Engineer: The target is a fungal N-terminal domain-containing protein from Armillaria. Its site mixes greasy helical surfaces with charged and polar side chains, so a binder has to cover the former without stranding the latter away from water.

The target sequence is: MSMDSSLTLSKHSKSTSVAVFMSVVLQSVGAGMAQYIAVYTFLFYVLFIHPHVSPFMVLRRLQDTIDETTVLFNENRTLLVTVEQTLRELRAGTYMLTAGHLNAYRRVSITDVRSWKAYASKVKDTWKKAHEYRRRITDVKTKIEVKLLEDAEVNEQAVLRQLVHTNNMV

The starting minibinder, of 73 residues, is: NDDDDDYDPETQLKMKQVAVVLAIFAVTEVGKAKGPAAEAKAAEVTRELLEKVETADIEELIEIVLDYLAEQN

Predicted complex (target, then binder):
Amino acid sequence: MSMDSSLTLSKHSKSTSVAVFMSVVLQSVGAGMAQYIAVYTFLFYVLFIHPHVSPFMVLRRLQDTIDETTVLFNENRTLLVTVEQTLRELRAGTYMLTAGHLNAYRRVSITDVRSWKAYASKVKDTWKKAHEYRRRITDVKTKIEVKLLEDAEVNEQAVLRQLVHTNNMV
Amino acid sequence: NDDDDDYDPETQLKMKQVAVVLAIFAVTEVGKAKGPAAEAKAAEVTRELLEKVETADIEELIEIVLDYLAEQN
């Protein structure tokens, strides 16, 4: 048996492994408990585990990106005045999204499925706006990085001109 | 890929697949607990999730599941 067969088996998708695990767990519990375990496992995965769907993680990653971009802006403020308004708008908007999401999350009752539907609507709105803000902050970050590279090129050309001039002196 | 490639299509698909697997267990067990009409609806929801897993945003997939769960409670 070759290593290729072992590697092929190890490439089973995470979804297949999750299905096997859930089948074993649900078979091990009583019939009355199975529905609650299955539903709450799904909700817990979506709300707290999934790195790209959890509204907590999405908003945290957005805030981290805005903070990083703000540091780049502050280090180069005189060159980047045109982006400051956009950065402040995105930061303020992200605080508002985070507060709105937390307020909606606090109103969820674990025993009231209607409250989950209301919360899901807020999460959908939060995802949409967070994705829009991510597109905008990525554009701002790119503009800053391009400007920094342009300034670095100018500086290297100036140094090179001095080196050539010095080498040409007697 | 690393965390900065969180919109990588292959990784997004794998994460949607895990969410859909968990969703299918959830609707299936609720359907079993609620009776034949709920089971029939759970089968419809399961088929829709599988048809859309590659093309729909994860938000749409989650909303489909939550609508079913709200209808059964």

Analyst: The structures and binding changes here are all computed predictions, not laboratory measurements. The binder meets the target mainly through its first and third helices. Each candidate is built on, and compared with, the best design so far, called the reference.

Engineer: How do you rate changing binder valine 21 to threonine and glutamate 29 to glutamine?

Analyst: Neutral, by prediction, so neither is kept. Both first-helix positions retain their partners. Thr21 adds a hydrogen bond to target Ser13, and Gln29 reaches target Met1. Other packing shifts, with binder Leu66 leaving target Ala120, so gains and losses may cancel.

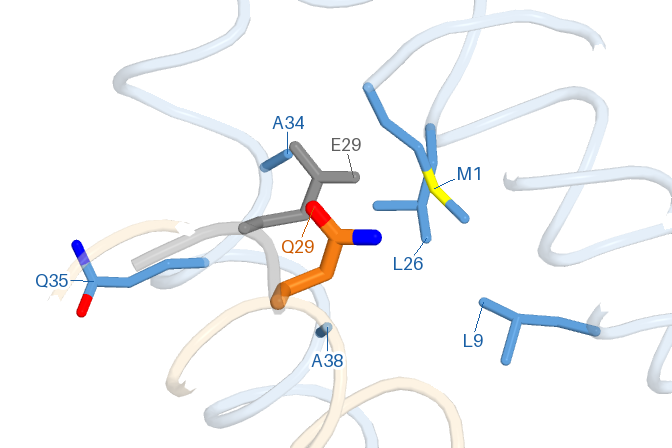
Glutamate 29 to glutamine, with the old side chain gray, the new one orange, and target residues including Met1, Leu26 and Gln35 blue. The close-ups each come from a single predicted structure, whose polar contacts are dashed; the discussion ignores those that don't recur across predictions.

Engineer: Could tyrosine 7 to glutamine give the binder a tighter hold?

Analyst: No, the predicted hold stays similar, and Tyr7 remains. Neither side chain at this loop position makes lasting contact with the target in this comparison.

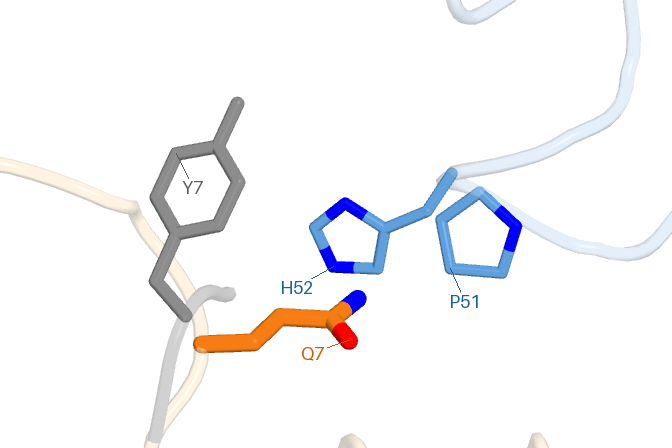
Tyrosine 7 to glutamine near target Pro51 and His52, with the old binder laid onto the new pose.

Engineer: Would methionine 15 to phenylalanine bind better or worse than the reference?

Analyst: Neither; it is predicted to be about the same. In the first helix, Met15 rests against target His50, Pro51 and His52. Phe15 gives up His52 and gains a backbone hydrogen bond with target Tyr45, while binder Glu59 loses its bond to target His131. The starting design remains the reference.

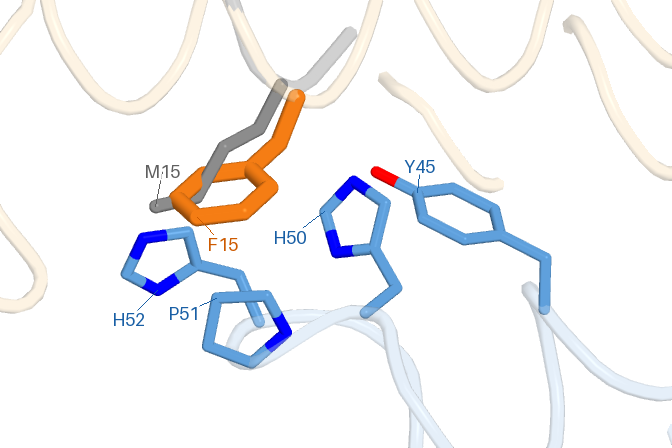
Methionine 15 to phenylalanine beside target Tyr45, His50, Pro51 and His52.

Engineer: Is glutamate 59 to phenylalanine bad news for binding?

Analyst: No, good news: predicted binding rises. Glu59, in the third helix, touches target Trp127 and hydrogen-bonds to His131. Phe59 lies against target Val53, Val123, Lys124 and Trp127. Two valines, an indole and a lysine's hydrocarbon stem plausibly suit a nonpolar ring better than a carboxylate. Although binder Glu63 loses its salt bridge to target Lys124, this becomes the reference.

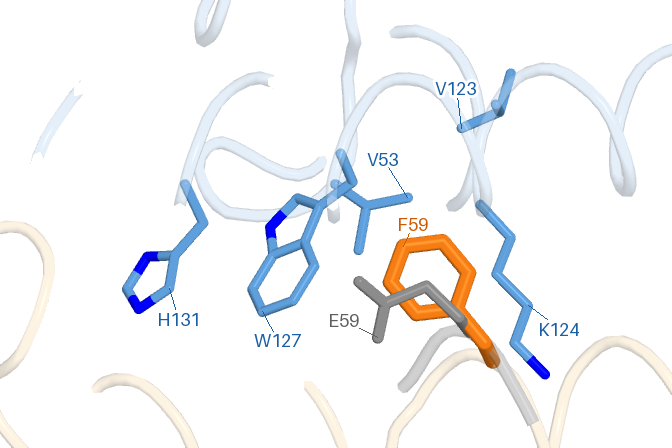
Glutamate 59 to phenylalanine among target Val53, Val123, Lys124, Trp127 and His131.

Engineer: True or false: phenylalanine 59 to valine changes binding very little.

Analyst: False; modelled binding deteriorates. Valine still meets target Lys124 and Trp127 but no longer reaches Val53 or Val123. Being hydrophobic seems insufficient without the size to span this patch, and Phe59 stays.

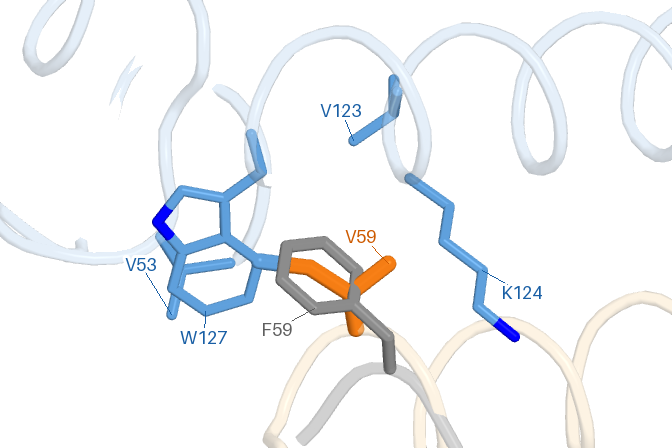
Phenylalanine 59 to valine, with target Val53, Val123, Lys124 and Trp127.

Engineer: Should alanine 33 to leucine be considered a gain-of-binding change?

Analyst: No, it is predicted to lose a great deal of binding and is dropped. Leu33 keeps target Gln35 and adds Ala31, but further back along the first helix, binder Val20 and Val21 leave target Leu9, and binder Val18 leaves target Val18. The extra bulk may shift how the whole helix sits.

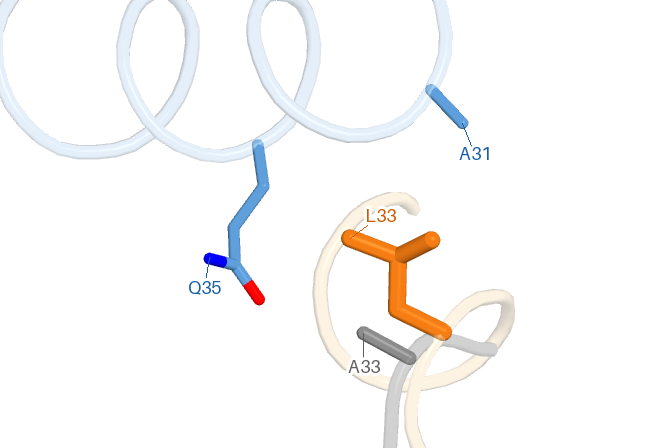
Alanine 33 to leucine beside target Ala31 and Gln35.

Engineer: Rate valine 30 to serine together with phenylalanine 59 to leucine.

Analyst: Very harmful, by prediction, so the reference stands. This candidate cannot be placed reliably on the target, leaving no new contacts to interpret. It removes the ring at 59 and a first-helix valine that grazes target Gln35 and Val39. Either change, or both, could be responsible.

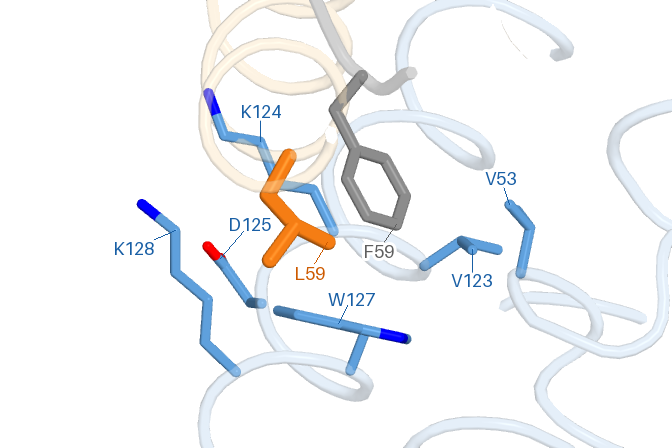
Phenylalanine 59 to leucine, laid onto the earlier design's pose, near target Val53, Val123, Lys124 and Trp127.

Engineer: Could glutamine 17 to arginine with lysine 32 to arginine tighten the hold?

Analyst: No, the computed hold is similar, and neither is kept. In the first helix, Gln17 only brushes target Leu9 and Ser15, whereas Arg17 lies against target His12 and hydrogen-bonds to it. That bond may merely replace one with water. Position 32 has no settled target partner either way.

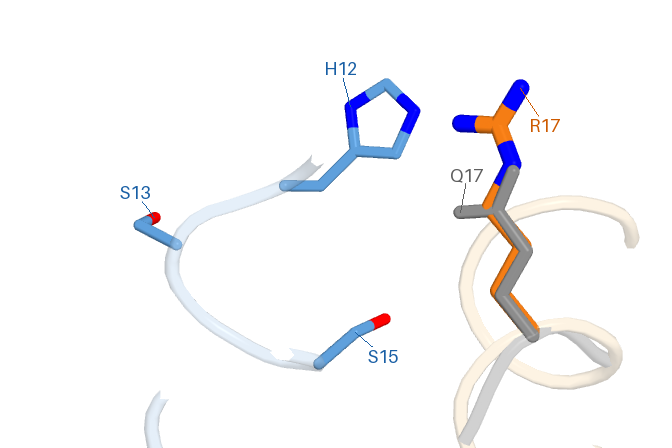
Glutamine 17 to arginine near target His12, Ser13 and Ser15.

Engineer: Would lysine 32 to arginine alone bind better or worse?

Analyst: Neither; predicted binding is about the same. The positive charge is preserved, and neither side chain consistently engages the target. Lys32 stays.

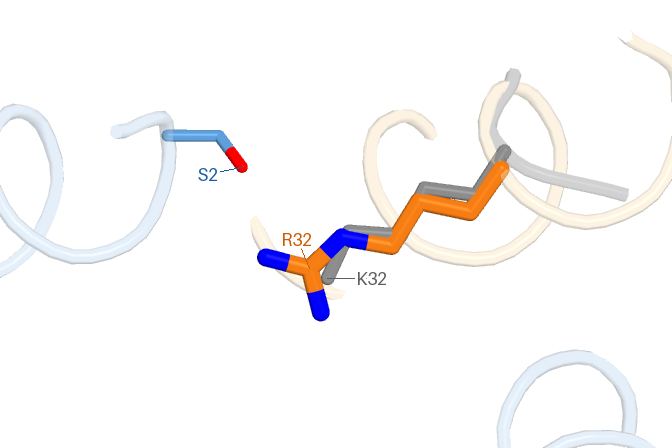
Lysine 32 to arginine, with target Ser2.

Engineer: With Phe59 in place, is methionine 15 to phenylalanine bad news?

Analyst: No, binding is predicted to rise, and this is the new reference. Met15 touches target His50 and Pro51, while the ring settles against Tyr45, Val46, His50 and Val53. Binder Ile58 loses its contact with that last valine. The same change is neutral in the starting design. Since Phe59 also touches target Val53, the rings may cooperate around it, so a change's value can depend on its surroundings.

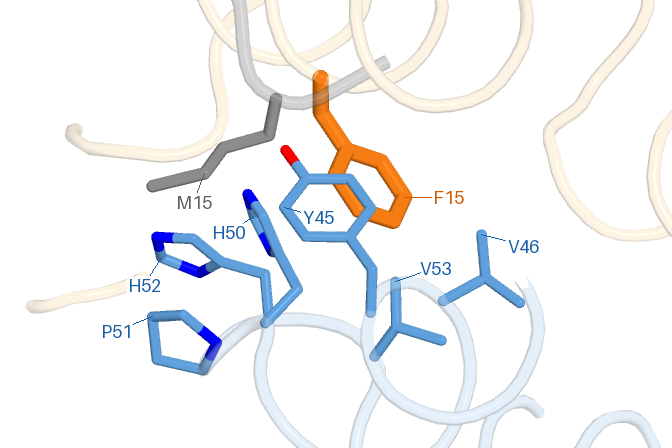
Methionine 15 to phenylalanine among target Tyr45, Val46, His50 and Val53.

Engineer: True or false: phenylalanine 59 to tyrosine makes little difference.

Analyst: False; predicted binding falls, so Phe59 is retained. Tyrosine keeps the same packing partners and adds a hydrogen bond to the backbone of target Val53. Elsewhere, binder Glu63 regains its salt bridge, while binder Asp3 loses one to target Arg134. Taking the hydroxyl out of water may cost more than its new bond repays.

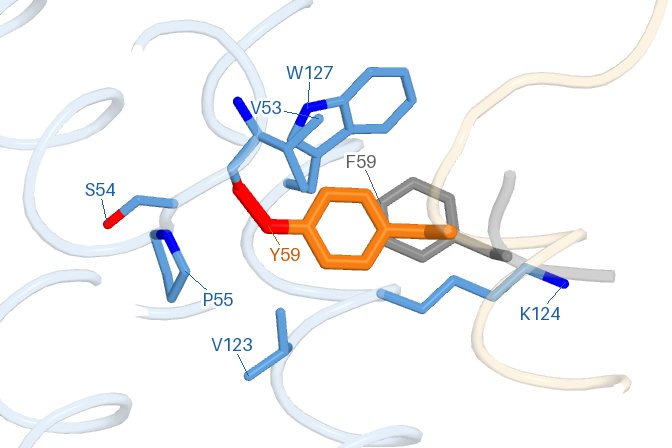
Phenylalanine 59 to tyrosine, with target Val53, Val123, Lys124 and Trp127.

Engineer: Does phenylalanine 25 to tyrosine plus phenylalanine 59 to tryptophan count as a gain of binding?

Analyst: No, it is a predicted loss, and neither carries forward. Tyr25, in the first helix, hydrogen-bonds to target Ser23 and the backbone of target Ala19, while Trp59 keeps the partners of Phe59. The contacts don't readily explain the loss. A buried hydroxyl or an oversized ring is possible, but the pair doesn't separate them.

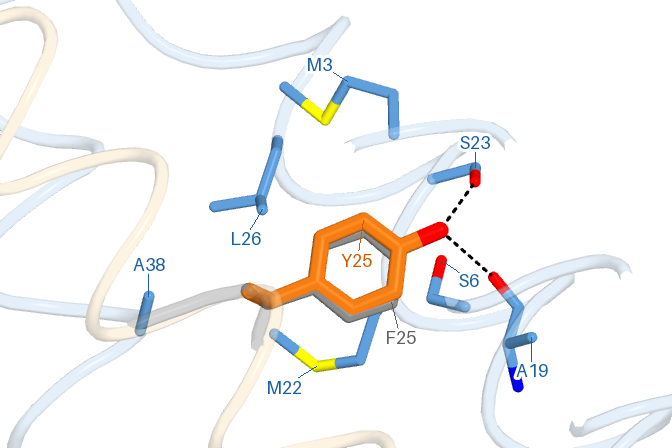
Phenylalanine 25 to tyrosine beside target Ala19, Met22, Ser23 and Leu26.

Engineer: How would you rate alanine 33 to arginine with phenylalanine 59 to aspartate?

Analyst: Severely harmful, the prediction says, and both are discarded. No trustworthy bound arrangement emerges. Aspartate would bring charge to the nonpolar patch around target Val123, and arginine would add bulk where Ala33 just skims target Gln35. Both ideas fit earlier candidates, but the blame cannot be divided.

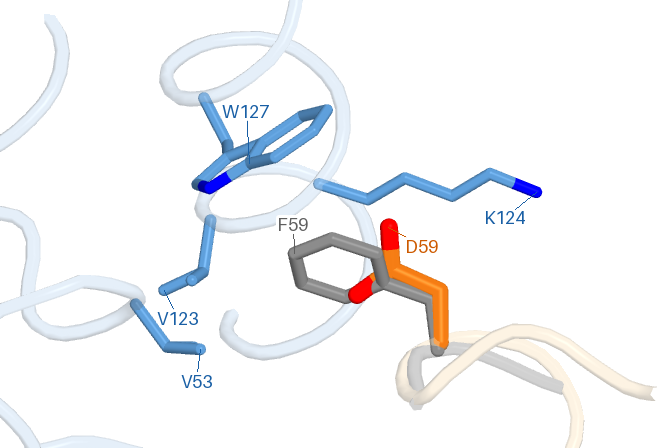
Phenylalanine 59 to aspartate, laid onto the earlier design's pose, with target Val53, Val123, Lys124 and Trp127.

Engineer: Could phenylalanine 15 to leucine and isoleucine 58 to leucine give a tighter hold?

Analyst: No, a looser hold is expected, so the reference is unchanged. Leu15 touches target His50 and makes a backbone hydrogen bond with Tyr45, but loses the ring's packing against Tyr45, Val46 and Val53. In the third helix, Leu58 meets target His50 and Val53, where Ile58 makes only glancing contact. Losing the ring is a plausible cause, though it isn't isolated.

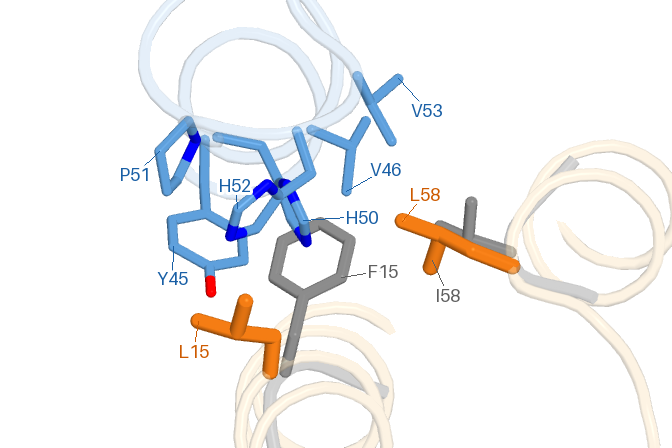
Phenylalanine 15 to leucine and isoleucine 58 to leucine, near target Tyr45, Val46, His50 and Val53.

Engineer: Would glutamine 17 to glutamate with asparagine 73 to glutamine bind better or worse?

Analyst: Better than the reference, by prediction, and both carry forward. At the binder's tail, Asn73 hardly reaches target Thr111 and Val113. Gln73, one methylene longer, hydrogen-bonds to the backbone of both and rests on Val113. Glu17 gives up the bond that Gln17 makes to target His12 in this reference, while binder Ile24, Phe25 and Thr28 pick up target Met1. The longer reach may help, but the credit belongs to the pair.

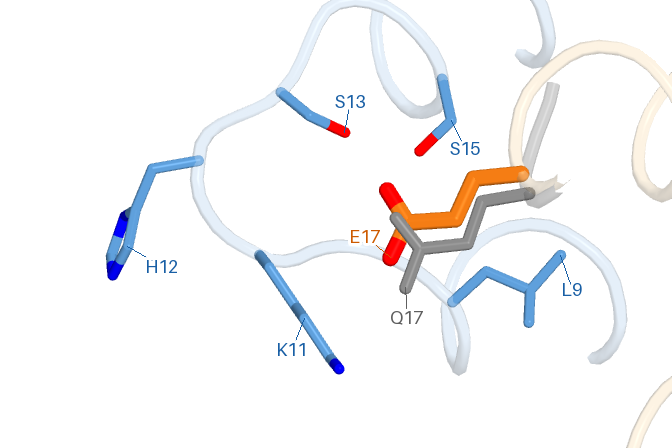
Glutamine 17 to glutamate near target Leu9, Lys11, His12 and Ser15.

Engineer: Is binder alanine 19 to valine bad news?

Analyst: Yes, predicted binding suffers, and the alanine stays. Valine keeps target Tyr45 and adds Val46, but along the first helix, binder Leu22 loses target Thr41, and binder Ile24 and Phe25 lose target Met1. A branched side chain may act as a wedge where a methyl group lets the helices sit close.

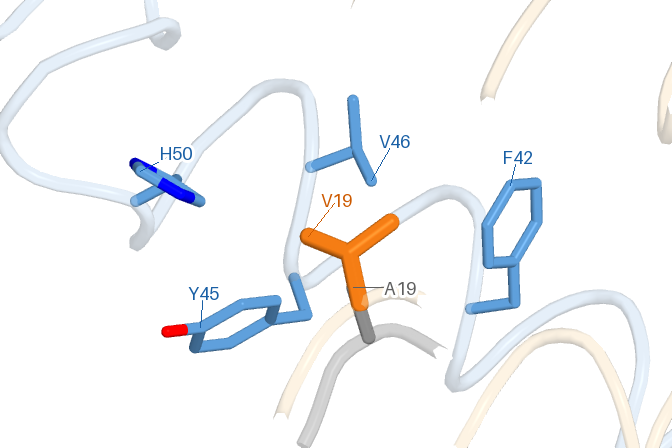
Alanine 19 to valine beside target Phe42, Tyr45, Val46 and His50.

Engineer: True or false: phenylalanine 25 to alanine with threonine 46 to serine changes binding very little.

Analyst: True, as predicted, so the reference stands. Phe25 covers target Met1, Ala19, Met22, Ser23 and Leu26, whereas Ala25 merely grazes Leu26 and Ala38. Position 46, in the binder's second helix, has no regular target contact with either side chain. The contacts don't explain why shedding so much packing costs so little.

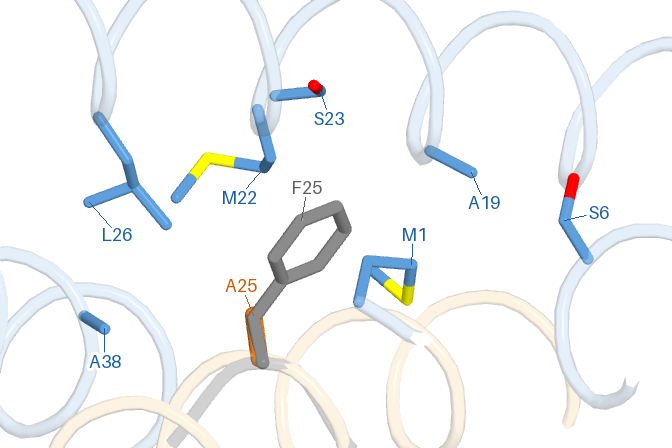
Phenylalanine 25 to alanine, with target Met1, Ala19, Met22, Ser23, Leu26 and Ala38.

Engineer: Which design is best overall?

Analyst: The one combining methionine 15 to phenylalanine, glutamine 17 to glutamate, glutamate 59 to phenylalanine and asparagine 73 to glutamine. It is predicted to bind far better than the start, with a confidently modelled interface.

Its sequence is: NDDDDDYDPETQLKFKEVAVVLAIFAVTEVGKAKGPAAEAKAAEVTRELLEKVETADIFELIEIVLDYLAEQQ

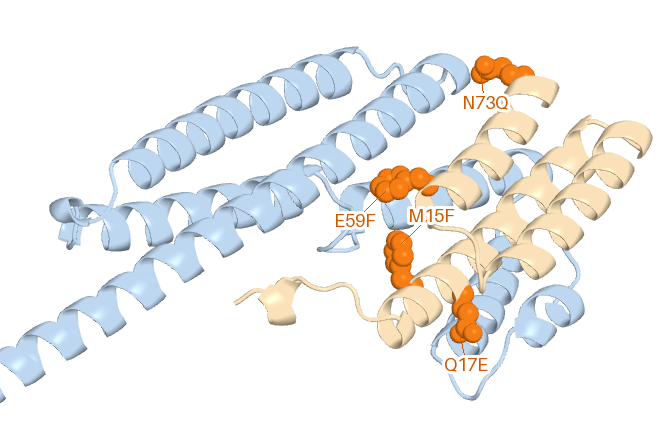
The whole final complex, with the target pale blue, the binder pale orange, and side chains that differ from the start as orange spheres.

Engineer: What does this target want from a binder?

Analyst: The predictions most clearly favor phenylalanine at binder position 59, against target Val53, Val123, Lys124 and Trp127. With that in place they favor phenylalanine at 15, although only its contact with target His50 persists in the final design. They also favor Glu17 and Gln73 together, with the glutamine bonding to the target's backbone.

Binder Leu22, Ala23 and Val65 supply nonpolar packing around target Phe42, and binder Asp67 pairs with target Lys117, though no candidate tests those positions. Phe25 appears less essential than its contacts suggest.

The predictions argue for keeping binder positions 19 and 33 small, and against a short, acidic or hydroxyl-bearing side chain at 59. They also caution against trusting an added contact or hydrogen bond without checking what the rest of the interface gives up.